# Side-chain swaps in a nanobody against a sensor histidine kinase

The target is a sensor histidine kinase from Massilia sp. Root133.

Target sequence: MLALRIEAELLAGRTQGTHNHLNTRARYTLQQIDTTIRSVRQIINDLRPTVLDLGLSAAVEWQVNQFQRRTGIQCDIQDDHGEIALPDHCATAFFRILQESLTNIVRHANATRVKVELRLNGDWLSLTVTDNGCGLPPGGRSKYGSFGLVGIEERIVILGGTCTVFSEPGGGTTVTVSAPVIGGPEPVLSQEQEQGAGSAVI

Starting nanobody, numbered sequentially along the chain: EVQLVESGGGLVQAGGSLRLSCAASGSTFSRSAVGWYRQAPGKQRVVVASIDPAGVTNYSNSVKGRFTISRDNAKNTVYLQMNSLKPEDTAVYYCWLKTPGGEDYWGQGTQVTVSS

All structures and binding effects here come from computation rather than measurement.

## D52->N and P100->Q

With D52->N in CDR2 and P100->Q in CDR3, the nanobody is predicted to bind far worse, so the starting design remains the incumbent, the best so far. D52 hydrogen-bonds to target S178, whereas the neutral asparagine turns to target S126. Q100 keeps proline's packing on target G160 and adds a hydrogen bond to its backbone, but the pose shifts and binder V56 loses its packing on target T176. Either swap could be responsible.

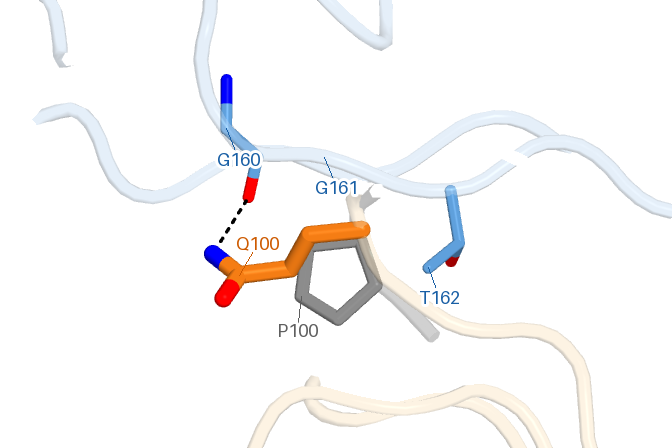
P100->Q beside target G160, G161 and T162, with the old side chain gray, the new one orange and target residues blue. Dashes in these pictures mark polar contacts in a single prediction; only those that persist from model to model count as bonds in the text.

## P100->L

P100->L is predicted to be tolerated, with no real gain, and the incumbent stays. Leucine gives up proline's packing on target G160 and only grazes V157 and G160 to T162. As the pose shifts, binder P53 gains packing on target T162 and binder A54 on W124, which may offset the loss.

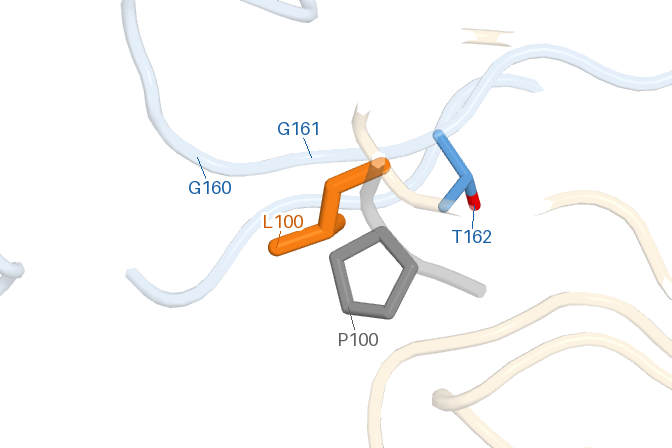
P100->L near target G160, G161 and T162.

## P53->D and V56->T

Computed binding goes down sharply with P53->D and V56->T in CDR2, and both are dropped. In the incumbent, P53 rests on target W124 and V56 on T176; the variant cannot be placed reliably. Both swaps put polar groups where nonpolar ones packed, a plausible cost that cannot be divided between them.

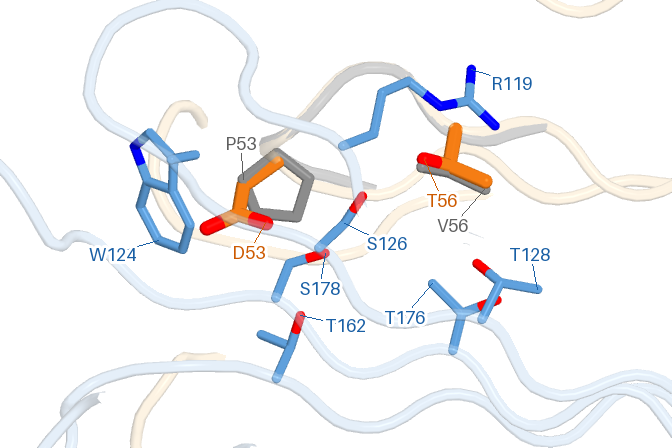
P53->D and V56->T laid onto the earlier pose, near target W124, T162 and T176.

## S50->G and N58->R

The CDR2 variant with S50->G and N58->R is expected to be a weaker binder and is set aside. Position 50 only brushes target F166, as serine or glycine. The long arginine keeps N58's packing on F166 and reaches T174, and binder A54 gains contact with target W124, but binder V56 comes off T176. That loss, or a more flexible backbone at G50, may outweigh the gains.

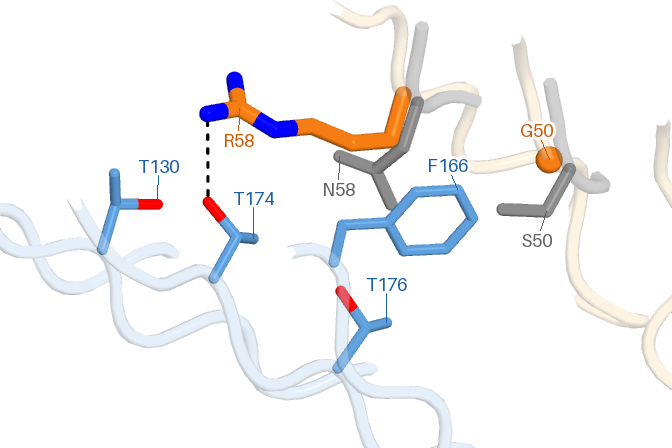
S50->G and N58->R with target F166, T174 and T176.

## P53->Y

On its own, P53->Y is predicted to be severely damaging, leaving the incumbent in place. Proline's packing on target W124 gives way to a complex with no dependable pose. Tyrosine could in principle stack on tryptophan, but the site may need proline's compact ring or its restraint on the loop.

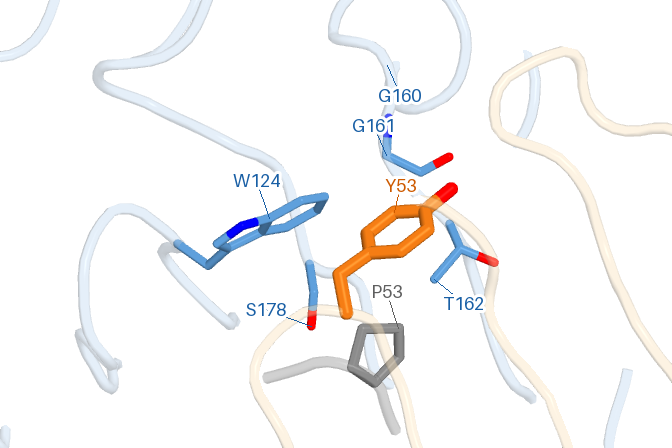
P53->Y near target W124, T162 and S178.

## D52->N and D104->N

The variant carrying D52->N and, in CDR3, D104->N is much less likely to bind, by the model, and is discarded. Two negative charges disappear, and no convincing pose emerges. In the incumbent, D52 bonds to target S178 while D104 has no steady partner. Both variants with N52 fare badly, which casts suspicion on it, although neither isolates it.

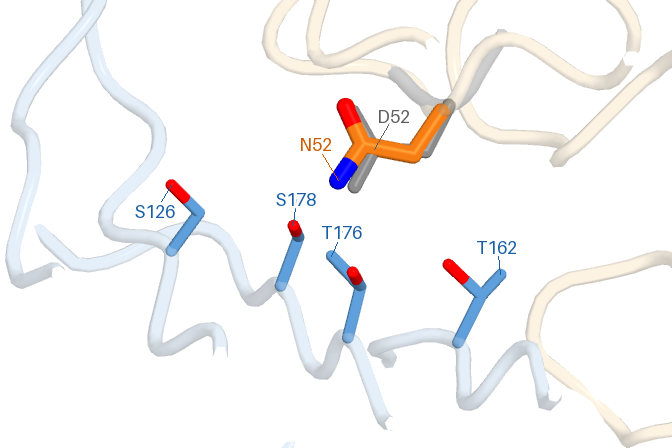
D52->N laid onto the earlier pose, near target S126, T176 and S178.

## A54->N and Y59->R

Together, the CDR2 swaps A54->N and Y59->R lower computed binding, so neither is kept. N54 retains alanine's backbone hydrogen bond to target N121, adds bonds to S126 and the R119 backbone, and packs on N121, W124 and S126. Position 59 barely reaches target F166 in either form. These richer contacts do not explain the decline, though burying a polar group can cost more than its bonds repay.

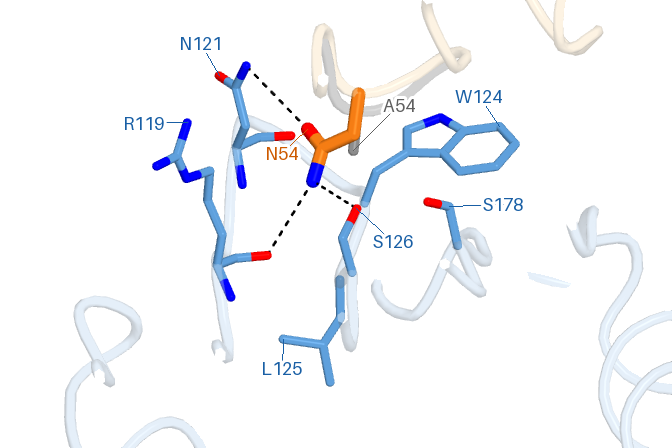
A54->N among target R119, N121, W124 and S126.

## P100->A

P100->A is predicted to be advantageous, and this variant becomes the incumbent. Alanine trades proline's packing on target G160 for light contact around it. In the shifted pose, binder P53 packs on target T162, binder A54 packs on W124, and binder K98 hydrogen-bonds to Y144. Leucine also brought the P53 and A54 contacts, so the benefit may come from a smaller side chain letting CDR3 settle.

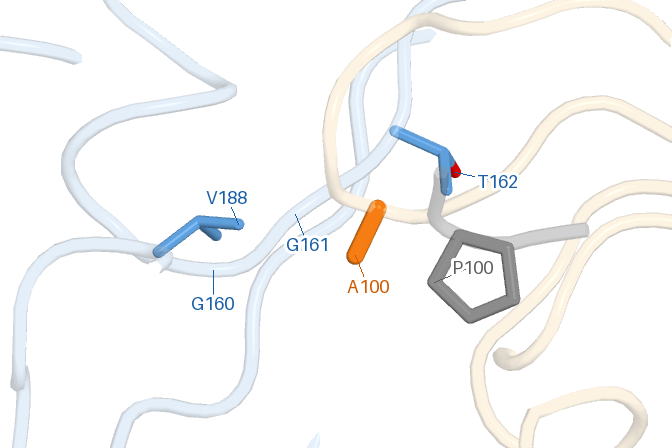
P100->A near target G160, G161, T162 and V188.

## S50->A and A100->S

Computed binding holds about level with S50->A and A100->S, and the incumbent is retained. A50 packs on target F166, which serine only skimmed, and S100 firms up a light contact with target G160 as the pose moves. Both small replacements appear acceptable, though opposing effects could cancel.

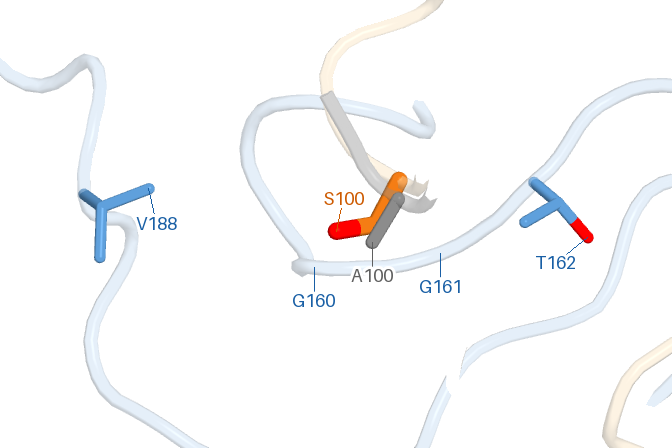
A100->S near target G160, G161, T162 and V188.

## G55->R and G102->A

With G55->R in CDR2 and G102->A in CDR3, the nanobody is predicted to bind better, and both join A100 in the incumbent. R55 lightly touches target N121, where glycine had no steady contact. G102 merely grazed target R141, E153 and V157, whereas alanine packs on E153 in a shifted pose. Its methyl group may fill a gap and steady the loop, but the credit belongs to the pair.

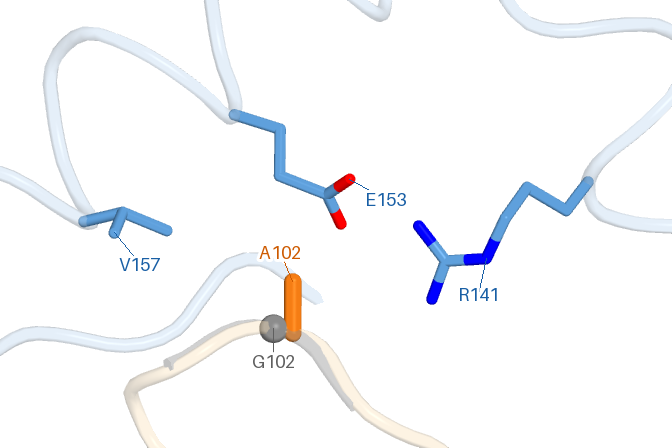
G102->A beside target R141, E153 and V157.

## P53->I

P53->I is expected to give a far weaker binder and is rejected. Isoleucine keeps proline's packing on target W124 and T162 and extends it to G161 and S178, so lost contact is not the explanation. Nonpolar character alone seems insufficient here, which points to proline's shape or backbone restraint.

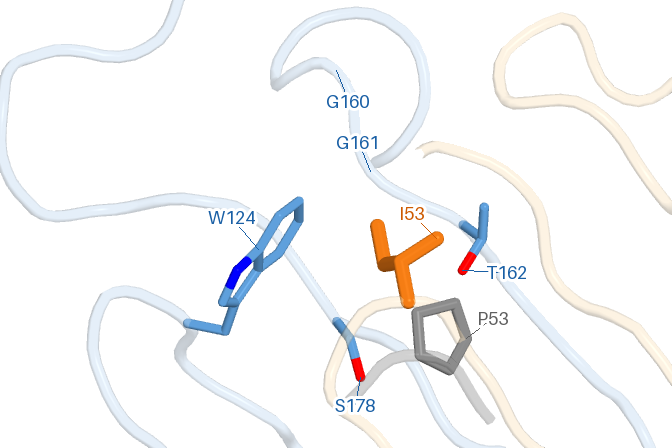
P53->I among target W124, G161, T162 and S178.

## R31->A and P53->W

Computed binding falls steeply when R31->A in CDR1 accompanies P53->W, and the incumbent stands. There, R31 packs on target P185 and P53 on W124 and T162; the variant finds no trustworthy pose. Losing proline fits the earlier results at position 53, but the effect of shortening R31 cannot be separated out.

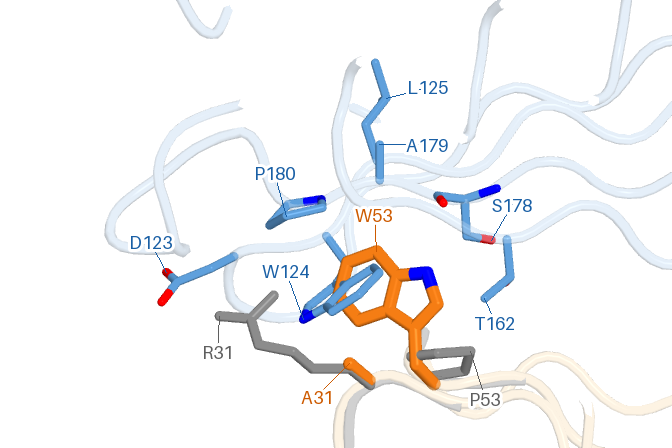
R31->A and P53->W laid onto the earlier pose, near target W124, T162 and P180.

## S32->G and R55->L

The model finds the variant with S32->G in CDR1 and R55->L about as likely to bind as the incumbent, which is kept. Position 32 just touches target T162 either way. Leucine, like arginine, skims target N121, and it also brushes R119. This suggests that position 55 does not need a positive charge.

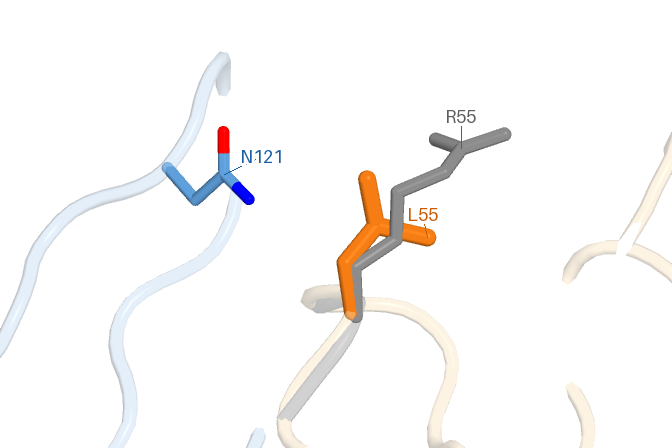
R55->L beside target N121.

## N58->Q and D104->E

N58->Q with D104->E is predicted to make a stronger binder, and both enter the incumbent. Each lengthens a side chain by one methylene while preserving its chemistry. Q58 keeps the packing on target F166 and reaches T174, as arginine did, but without a charge. D104 by now forms a salt bridge with target R141, and E104 maintains it. Longer reach may help at either site.

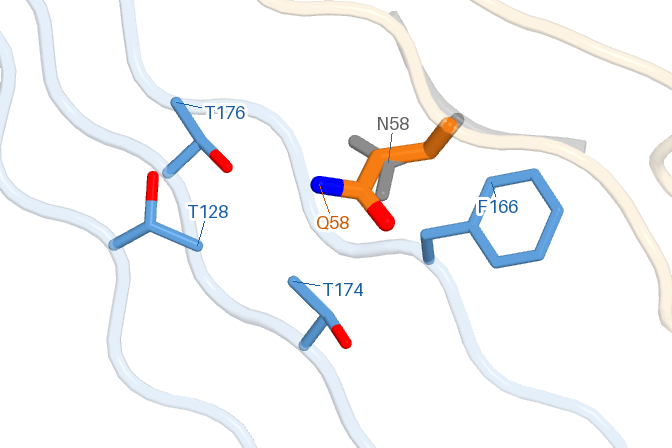
N58->Q with target T128, F166, T174 and T176.

## T99->N

T99->N in CDR3 leaves computed binding essentially unchanged and is not adopted. Threonine and asparagine both make only glancing contact with target T162, so this position probably contributes little directly.

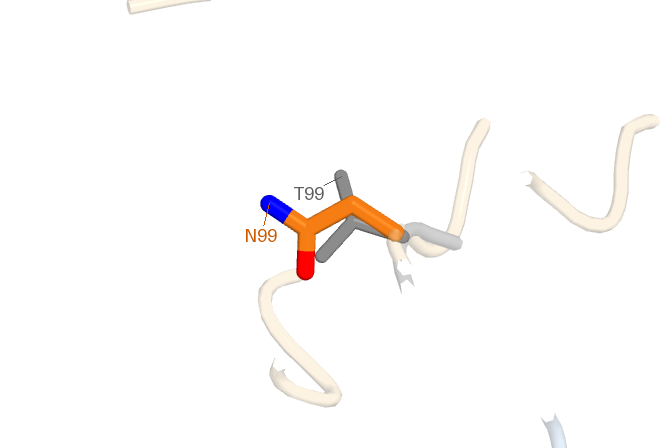
T99->N, with no target residue close enough to be drawn.

## The final design

The best design carries G55->R, N58->Q, P100->A, G102->A and D104->E. It is predicted to bind far better than the start, with a confidently modelled interface.

Final sequence: EVQLVESGGGLVQAGGSLRLSCAASGSTFSRSAVGWYRQAPGKQRVVVASIDPARVTQYSNSVKGRFTISRDNAKNTVYLQMNSLKPEDTAVYYCWLKTAGAEEYWGQGTQVTVSS

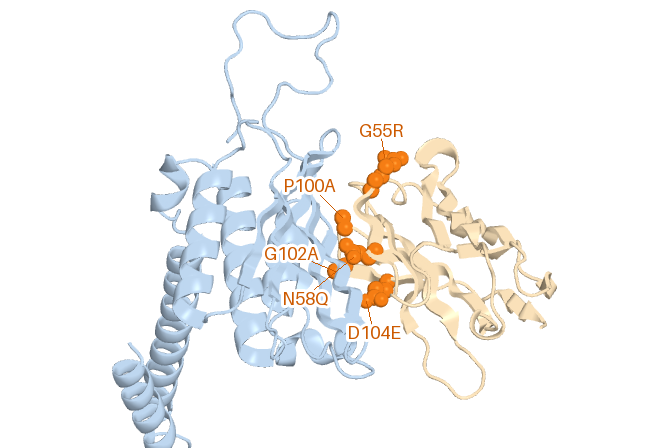
The whole final complex, with the target pale blue, the binder pale orange and side chains that differ from the start as orange spheres.

## What this target wants from a binder

On the target's strands, the predictions favor compact nonpolar packing: binder P53 on target W124 and T162, A54 on W124, and V56 on T176. Target F166 is covered by binder V47, S60 and Q58, whose neutral side chain also reaches T174. Hydrogen bonds frame this patch, from binder D52 to target S178, from the A54 backbone to N121, and from the N61 backbone to E168. Binder R31 packs on target W124 and bonds to the G160 backbone.

Toward the helices, the model favors complementary charges and small side chains. Binder K98 pairs with target E153 despite lying near the like-charged R141, which binder E104 and Y37 engage. Alanine suits binder position 100, against target G160, and position 102, against E153. Positions 32, 55 and 99 appear more permissive.

Above all, the predictions argue against replacing P53 and, less certainly, against neutralizing D52. Variants containing N54 or R58 also score worse despite their added contacts, so a close fit appears to matter more than touching more of the target.